# Reworking an antibody Fv against a NADAR family protein

The surface covered by this antibody Fv ran from a helix through an acidic loop and along a short strand. It belonged to a NADAR family protein from the Terrabacteria group, possibly represented here by a single domain.

Target sequence: MGRDRSRPLRPDWGEVKEDAMRRALAAKFAAHPDLRVLLLSTGSEEIVENAPGDFYWGAGRDGTGKNRLGALLMELRAALQTGG

Starting Fv: VH: EVQLVQSGAEVKKPGASVKVSCEASGYIFTLYLMNWVRQATGQGPEWMGWMNPGSGDTGYAQKFQGRVTLTGDTSISTAYMELSSLRSEDTAVYYCARGGGVIGNIIIYSPPLWGRGTLVTVSS VL: DIVMTQSPSILSASVGDRVTITCRASQTVGTYLAWYQQKPAEAPKLLIYKASNLQSGVPSRFSGSGSGTEFTLTISSLQPDDFGIYYCQQYLTKLWNFGQGTKVEIK

Folding the sequences together gives this model.
């Protein structure tokens, strides 16, 4: 048994990091119907993580962050609207 | 559908108070800030303040600080604006307007949604 | 406090003209900028939200652009129904700020 999933540095670490978060969010919302109702109630509105110190997952102090958490929440919302 | 239904027109004397209601439906009332904006004839819109129905927190425009009180009753999904010590220059149409949503650190940037307005006339 | 400044204050135009109104914010508001149309004795009507998104039911001759501190509202071919006053409004922050208005009137 080698290191089957033990690997060298992945060239696509950004995608792997977001895929992990995507799966965590899906599991959280699957386990909490009240959170699904809240998320769906936002329709198609923009969702932003207000995290002054986090420029990747949040909007950052000056609003220039990537807001990747907000983006993944909007992605999950869209999936729930089509798949229920 | 999302709706904001405001109370009817009011006529008040100087020195009195007025309390305008705004009943919300079609969305989660405690999720979104409620704003109040007024507009006197021939003037631009004037922001008065915001109220968070979930927390009871408020923020007021400096011009109205001390005279305006914004509240909500979550059991009937209704926001209120009370303006005291009325003067003739307070004659205006008063609007409630739903602002953005706030859930912990998450902000929902919703386009502003306005009620139809409540005329308040202050005359002797 | 964010100051919203519209230009021009008054705009005289003819039916069919291309009309452009600008709105400048004293600090960045990102894309959280709305445009309203108001006719005499009526409530403000939302035209554009998030700088460039057309509100449902608004004619496609209306468009918006910009981000940060500089924004424009364009009417590609002015119609008789379009005379009135236009306001910009920032909604990035909890404290809302409106421009002073631009009156579009018949030439």
């Amino acid at each position: 048994m080698g290191r089957d999933r033990s690997r060298p540095l992945r060239p696509d670490w950004g995608e792997v990091k977001e895929d992990a978060m995507r799966r965590a969010l899906a599991a959280k919302f699957a386990a909490h119907p009240d959170l699904r109702v809240l998320l769906l109630s936002t329709g198609s509105e923009e969702i932003v993580e207000n995290a002054p110190g986090d420029f990747y997952w949040g909007a950052g102090r000056d609003g220039t962050g990537k807001n990747r958490l907000g983006a993944l929440l909007m992605e999950l919302r869209a999936a729930l609207q089509t798949g229920g | 559908e999302v709706q904001l239904v405001q109370s009817g027109a009011e006529v008040k004397k100087p020195g009195a108070s007025v309390k305008v209601s705004c009943e919300a439906s079609g969305y989660i009332f405690t999720l979104y800030l409620m704003n109040w904006v007024r507009q006197a004839t021939g003037q631009g819109p004037e922001w008065m303040g915001w109220m968070n129905p979930g927390s009871g927190d408020t923020g007021y425009a400096q011009k109205f600080q001390g005279r305006v009180t914004l509240t909500g009753d979550t059991s009937i999904s209704t926001a209120y604006m009370e303006l005291s010590s009325l003067r003739s220059e307070d004659t205006a149409v008063y609007y409630c307007a739903r602002g953005g949503g706030v859930i912990g650190n998450i902000i929902i940037y919703s386009p502003p949604l306005w009620g139809r307005g409540t005329l308040v006339t202050v005359s002797s | 406090d964010i100051v919203m400044t519209q230009s021009p204050s008054i705009l005289s135009a003819s039916v069919g003209d291309r009309v452009t109104i600008t709105c400048r914010a004293s600090q960045t508001v990102g894309t959280y900028l709305a445009w309203y149309q108001q006719k005499p004795a009526e409530a403000p009507k939302l035209l554009i939200y998030k700088a460039s998104n057309l509100q449902s039911g608004v004619p496609s001759r209306f468009s918006g652009s910009g981000s940060g501190t500089e924004f424009t509202l364009t009417i590609s071919s002015l119609q008789p129904d379009d005379f009135g006053i236009y306001y910009c409004q920032q909604y990035l922050t909890k404290l809302w700020n409106f421009g002073q208005g631009t009156k579009v009137e018949i030439k």

Binder residues carry a VH or VL label, and numbering is sequential along each chain rather than by an antibody scheme. However believable, all structures and binding effects here were computed, not measured.

Initially, the backbones of VH Asn105, Ile107 and Tyr109 in CDR-H3 paired with those of target Asn50, Val48 and Glu46, respectively. VH Tyr32, Arg98 and Ser110 engaged target Glu45, while VL Tyr32 and Lys50 engaged target Glu46.

## Mutant 1

After VH p.Ser110Thr, the binder was predicted to hold the target more loosely than the starting design did. Serine had hydrogen-bonded to target Glu45, and the mutant could not be placed reliably. Threonine retains a hydroxyl, so its extra methyl may have crowded the site. Serine stayed.

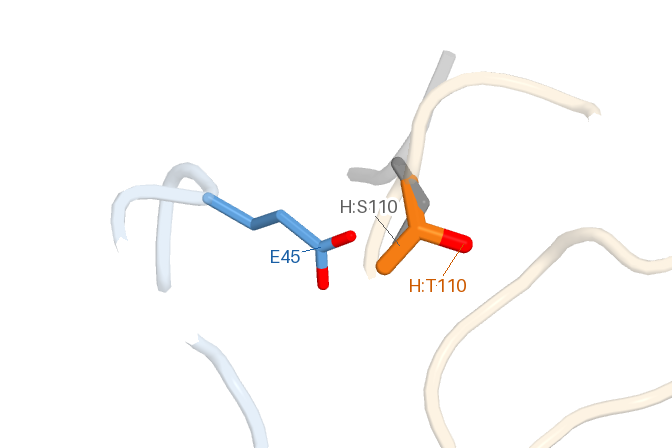
VH p.Ser110Thr is overlaid on the earlier pose beside target Glu45, with the old side chain gray, the new orange and the target blue. Here and below, any dashes link polar atoms that lie close in one sampled model; only those that persist from model to model count as bonds in the text.

## Mutant 2

With VL p.Gln55Asp, the binder showed parity in predicted affinity with the starting design. Neither side chain at this CDR-L2 position touched the target consistently, which probably made the added charge unimportant. The replacement was dropped.

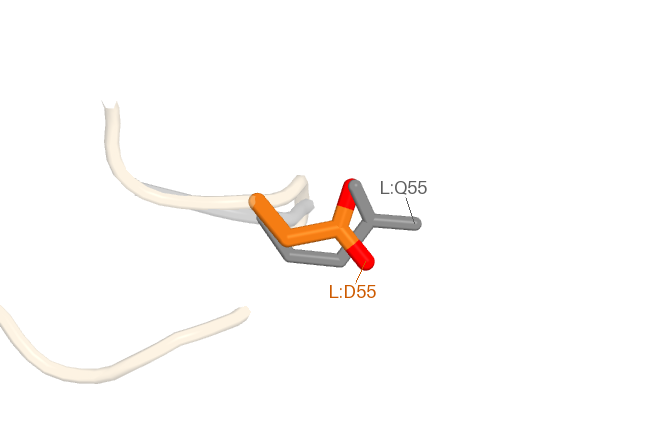
VL p.Gln55Asp is shown with the old binder overlaid on the new pose and no target residue nearby.

## Mutant 3

The short version for VH p.Tyr32Gly + VH p.Asn105Thr + VH p.Tyr109Asp + VL p.Tyr32Ile: far worse predicted binding than the starting design. No dependable pose emerged. The VH and VL Tyr32 hydroxyls, which had bonded to target Glu45 and Glu46 respectively, were gone, and aspartate may have been repelled by this acidic loop.

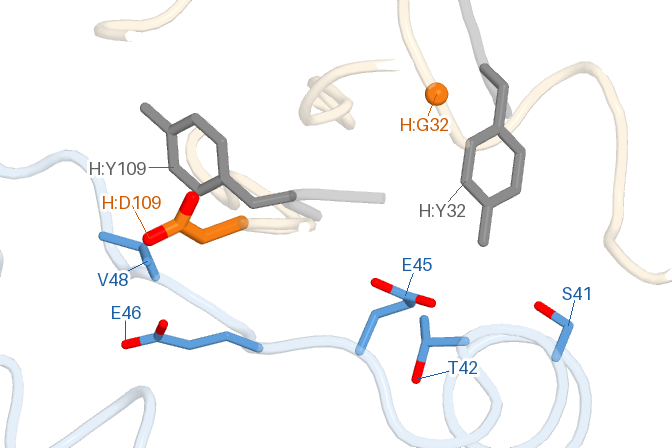
VH p.Tyr109Asp + VH p.Tyr32Gly appear with target Glu45, Glu46 and Val48.

## Mutant 4

After VH p.Tyr32His + VH p.Asn105Tyr + VL p.Tyr32Arg, the modelled grip was far looser than the starting design's. Both glutamate-binding tyrosines were again replaced, and the pose was uncertain. Histidine and arginine can also bond to carboxylates, but their reach may not have suited these sites. The bulkier VH residue 105 could also have contributed.

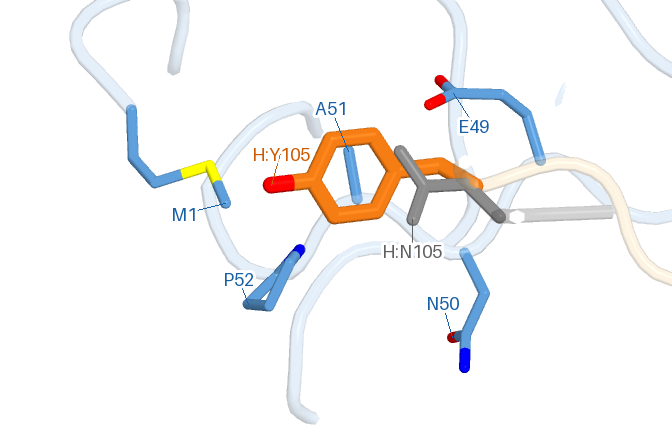
VH p.Asn105Tyr is shown near target Glu49, Asn50, Ala51 and Pro52.

## Mutant 5

VH p.Leu31Thr + VH p.Tyr109Gln + VH p.Ser110Gln + VL p.Tyr32Phe brought a large loss in computed affinity relative to the starting design. The new contacts could not be established. Phenylalanine lacked the hydroxyl that had bonded to target Glu46, and glutamine may have been too long to replace serine beside target Glu45.

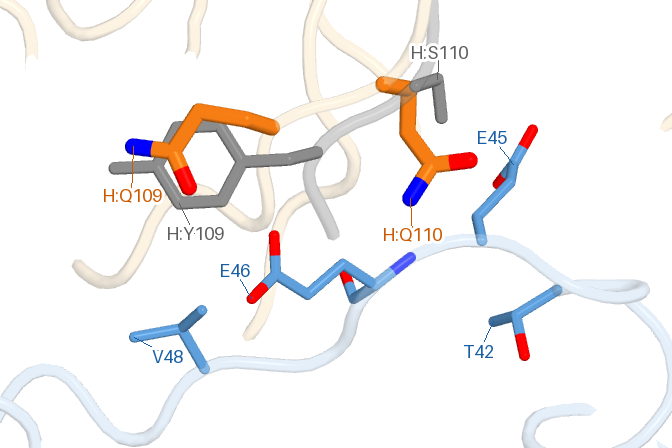
VH p.Tyr109Gln + VH p.Ser110Gln are overlaid on the earlier pose with target Thr42, Glu45, Glu46 and Val48.

## Mutant 6

The forecast for VH p.Tyr32Gln + VH p.Asn105Arg + VH p.Tyr109Phe: far worse binding than the starting design. VH residues 105 and 109 had hydrogen-bonded through their backbones, which new side chains could in principle preserve, yet no convincing complex formed. Disturbing the bond from VH Tyr32 to target Glu45 was one possible cause.

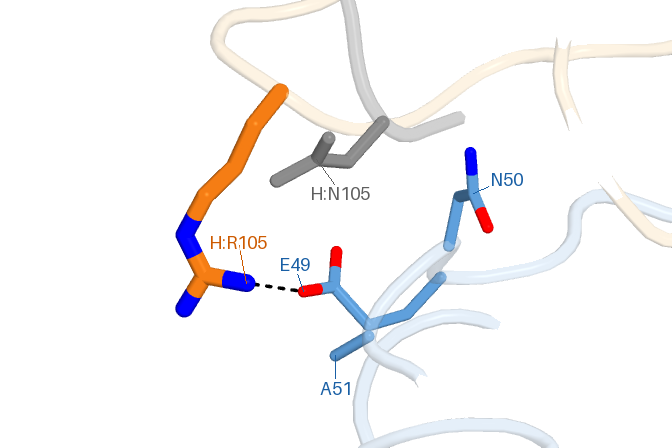
VH p.Asn105Arg appears with target Glu49, Asn50 and Ala51.

## Mutant 7

After VH p.Tyr32Phe + VH p.Asn105Met + VH p.Ile108Met, the Fv was expected to hold on far more loosely than the starting design, still the best design so far. Its placement was unresolved. VH Ile108 had nestled against target Thr42, Glu45 and Ile47, where flexible methionine may have fitted poorly, and phenylalanine could not reproduce tyrosine's hydrogen bond.

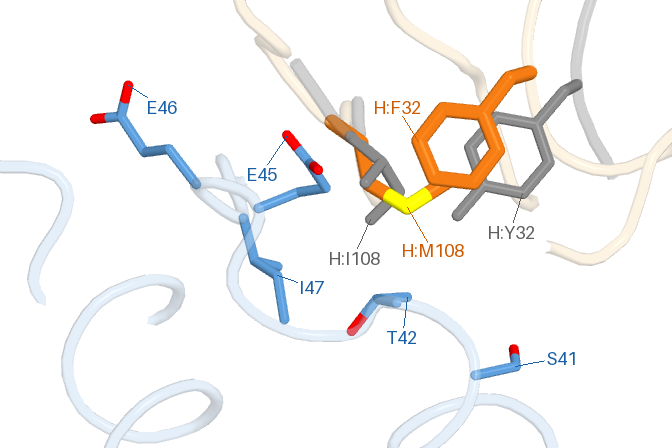
VH p.Ile108Met + VH p.Tyr32Phe are shown with target Ser41, Thr42, Glu45 and Ile47.

## Mutant 8

With VH p.Asp57Gly + VH p.Gly100Gln + VH p.Tyr109Arg + VL p.Leu95Gln, the binder gained predicted affinity over the starting design. VH Arg109 kept the backbone bond to target Glu46 and leaned against that glutamate, whereas tyrosine had rested on target Val48. Positive charge plausibly suited the acidic loop, although no salt bridge appeared. The other positions made no lasting target contact before or after, but their contributions could not be separated. All four replacements were carried forward.

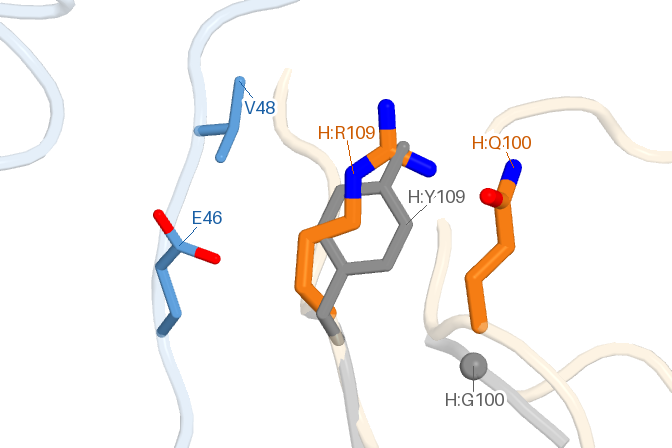
VH p.Tyr109Arg + VH p.Gly100Gln appear with target Glu46 and Val48.

## Mutant 9

In brief, VH p.Asn105Ser + VH p.Ile106Phe + VH p.Ile108Lys + VL p.Lys50Asn meant far worse predicted binding than mutant 8. No trustworthy pose was found. The VL lysine that had formed a salt bridge with target Glu46 was gone, and a charge replaced the hydrophobic VH Ile108. Either could have hurt, as could enlarging VH Ile106, which had touched target Glu49.

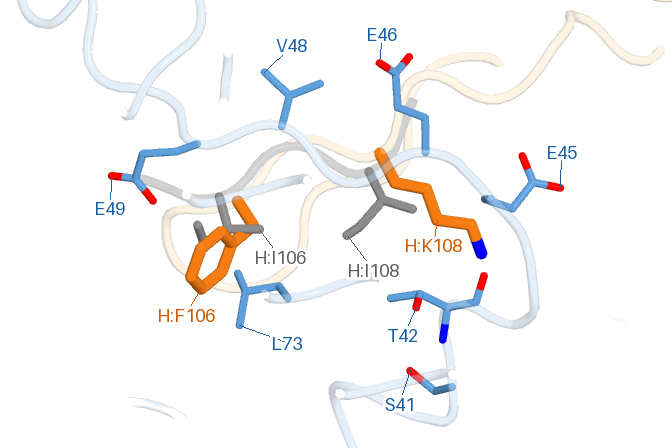
VH p.Ile106Phe + VH p.Ile108Lys are shown with target Thr42, Glu45, Glu49 and Leu73.

## Mutant 10

After VH p.Ser55Asn + VH p.Pro111Glu + VL p.Tyr91His, the binder was predicted to hold on more tightly than mutant 8. VH Pro111 had only grazed target Glu45, and glutamate put a like charge nearby, normally a liability. The other two positions had no stable target contact in either form. Elsewhere, VH Tyr32 gained packing against target Glu45, and VL Thr28 against target Asp62. The replaced residues' own contacts did not explain the gain, which may have been indirect. This became the best design so far.

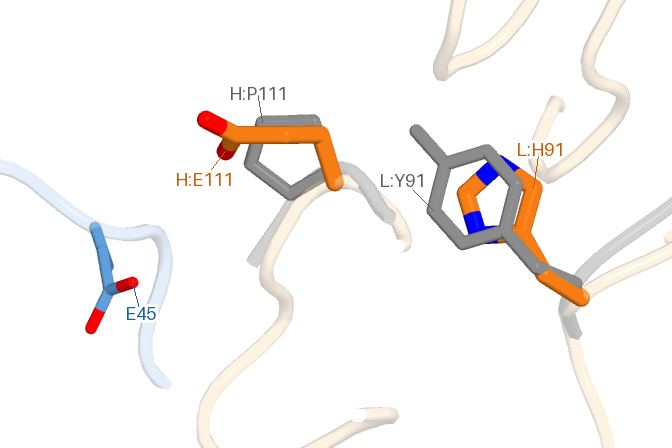
VH p.Pro111Glu + VL p.Tyr91His appear with target Glu45.

## Mutant 11

VL p.Leu92Ser left computed affinity about level with mutant 10. Leucine had brushed target Asp62 and Gly63, while serine made no persistent contact. Both newly gained packing contacts disappeared, but so did the close approach of VH Glu111 to target Glu45, perhaps offsetting the loss. Leucine stayed.

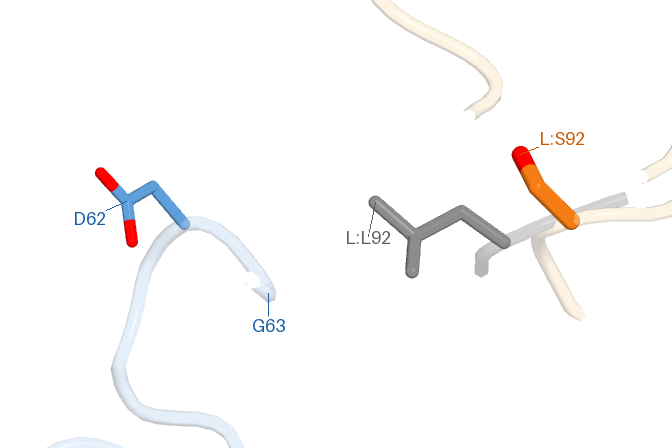
VL p.Leu92Ser is shown with target Asp62 and Gly63.

## Mutant 12

The short version for VH p.Leu31Lys + VH p.Ile107Met + VL p.Thr28Arg + VL p.Tyr32Trp: far worse expected binding than mutant 10. VH Lys31 and VL Arg28 preserved packing with target Leu38 and Asp62, respectively. VH Met107 added packing against target Val48, and VH Ile106 reached target Leu73. However, VL Trp32 lay against target Val48, giving up tyrosine's hydrogen bond and packing with Glu46. Extra hydrophobic contact apparently did not compensate.

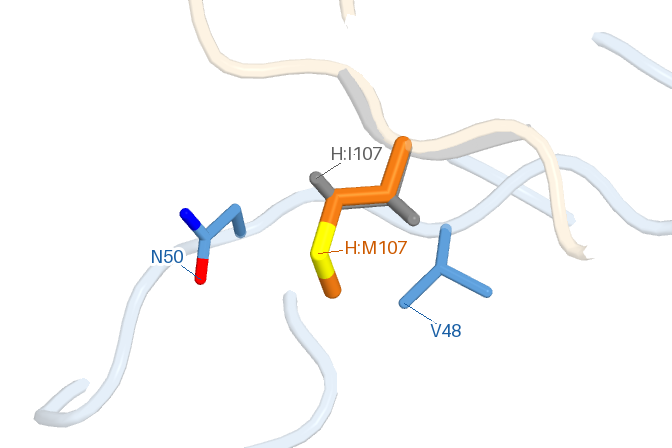
VH p.Ile107Met appears beside target Val48 and Asn50.

## Mutant 13

After VH p.Tyr32Ser + VH p.Ile107Phe + VL p.Lys50Asn, the predicted hold was far looser than that of mutant 10. The binding geometry was unclear. Serine was probably too short to reach target Glu45, asparagine could not form the salt bridge to target Glu46, and phenylalanine may have crowded the strand.

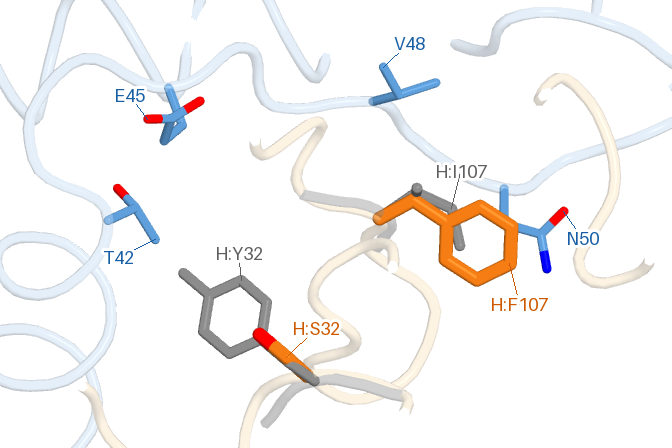
VH p.Ile107Phe + VH p.Tyr32Ser are shown with target Thr42, Glu45, Val48 and Asn50.

## Mutant 14

With VH p.Leu31Val + VH p.Ile107Thr + VH p.Ile108Lys + VH p.Arg109Lys, modelled affinity fell far below that of mutant 10. Three consecutive residues of the strand-pairing segment changed, and no reliable pose resulted. As in mutant 9, lysine may have been a poor substitute for isoleucine's compact packing at VH 108, despite the nearby target Glu45.

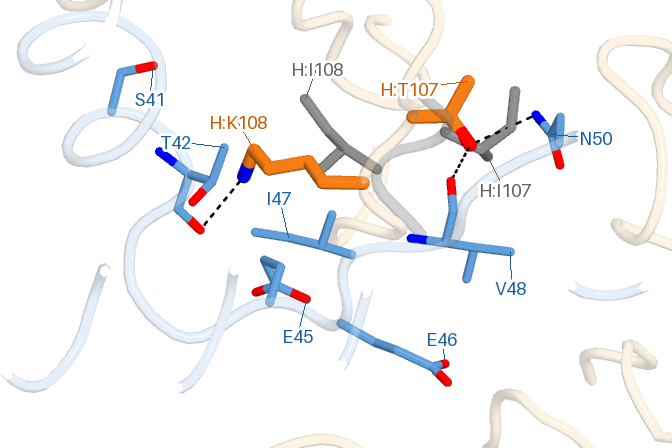
VH p.Ile108Lys + VH p.Ile107Thr appear with target Thr42, Glu45, Val48 and Asn50.

## Mutant 15

The prediction for VH p.Ile107Ala + VH p.Ile108Phe + VH p.Ser110Val + VL p.Tyr32Pro: far worse binding than mutant 10. The pose shifted. VH Ala107 kept its backbone bond but no longer touched target Asn50, while VH Phe108 spread across target Leu38, Leu39, Thr42, Ile47 and Leu73. Target Glu45 lost its bonds to VH Tyr32, Arg98 and residue 110, and VL Pro32 did not engage target Glu46. These polar losses probably outweighed the broader packing.

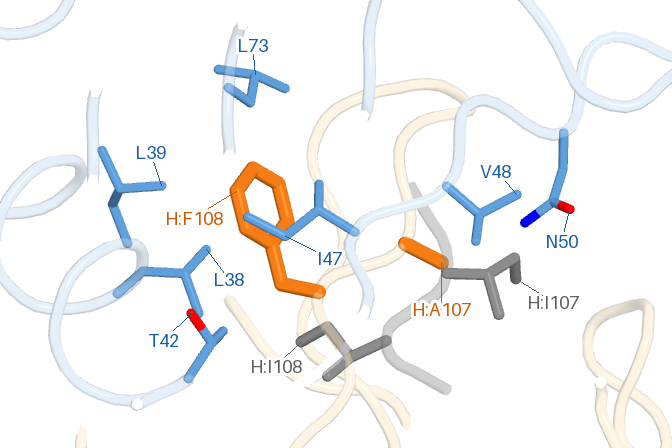
VH p.Ile108Phe + VH p.Ile107Ala are shown with target Leu38, Thr42, Ile47, Val48 and Leu73.

## Mutant 16

After VL p.Thr93Pro, the binder was predicted to grip more tightly than mutant 10. Neither residue touched the target steadily, so proline may have acted by restraining CDR-L3. VH Arg109 gained a salt bridge to target Glu46 and packing against Val48, and VH Ile28 regained contact with target Leu38. Meanwhile, VL Thr28 left target Asp62, and VL Tyr32 lost its hydrogen bond to target Glu46, suggesting that this bond was dispensable here. Proline was kept.

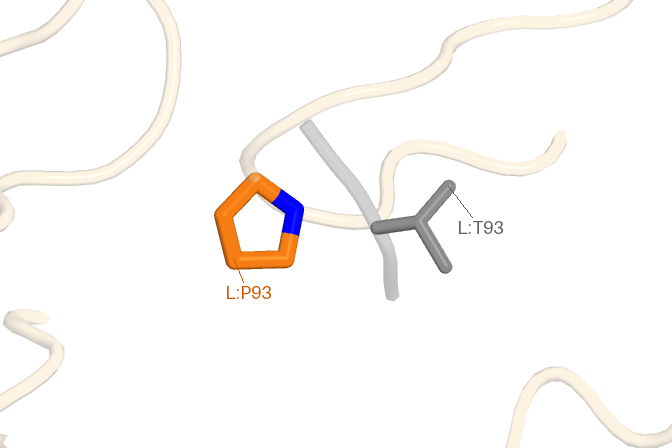
VL p.Thr93Pro is shown with the old binder overlaid on the new pose and no target residue nearby.

## What the predictions favored

Mutant 16, which included the replacements of mutants 8 and 10, was best overall, with a confidently modelled interface and far better predicted binding than the start.

Final Fv: VH: EVQLVQSGAEVKKPGASVKVSCEASGYIFTLYLMNWVRQATGQGPEWMGWMNPGNGGTGYAQKFQGRVTLTGDTSISTAYMELSSLRSEDTAVYYCARGQGVIGNIIIRSEPLWGRGTLVTVSS VL: DIVMTQSPSILSASVGDRVTITCRASQTVGTYLAWYQQKPAEAPKLLIYKASNLQSGVPSRFSGSGSGTEFTLTISSLQPDDFGIYYCQQHLPKQWNFGQGTKVEIK

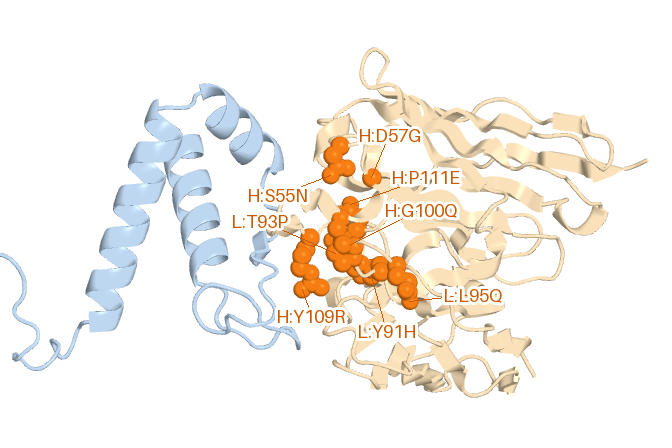
The final complex shows the target in pale blue, the binder in pale orange and the changed side chains as orange spheres.

The predictions favored a CDR-H3 backbone paired with target Glu46, Val48 and Asn50, supported by isoleucines at VH 106 to 108, with hydrophobic VH Ile28 and Leu31 against the helix. Target Glu45 was best served by the hydroxyls of VH Tyr32 and Ser110 and the charge of VH Arg98, and target Glu46 by positive VH Arg109 and VL Lys50. Proline at VL 93 helped without direct contact.

They disfavored enlarging VH Ser110, replacing VH Tyr32, VH Ile108 or VL Lys50, and trading the bonds around target Glu45 for hydrophobic bulk. Only the VH Ser110 warning rested on a single replacement; the others were inferred from combinations.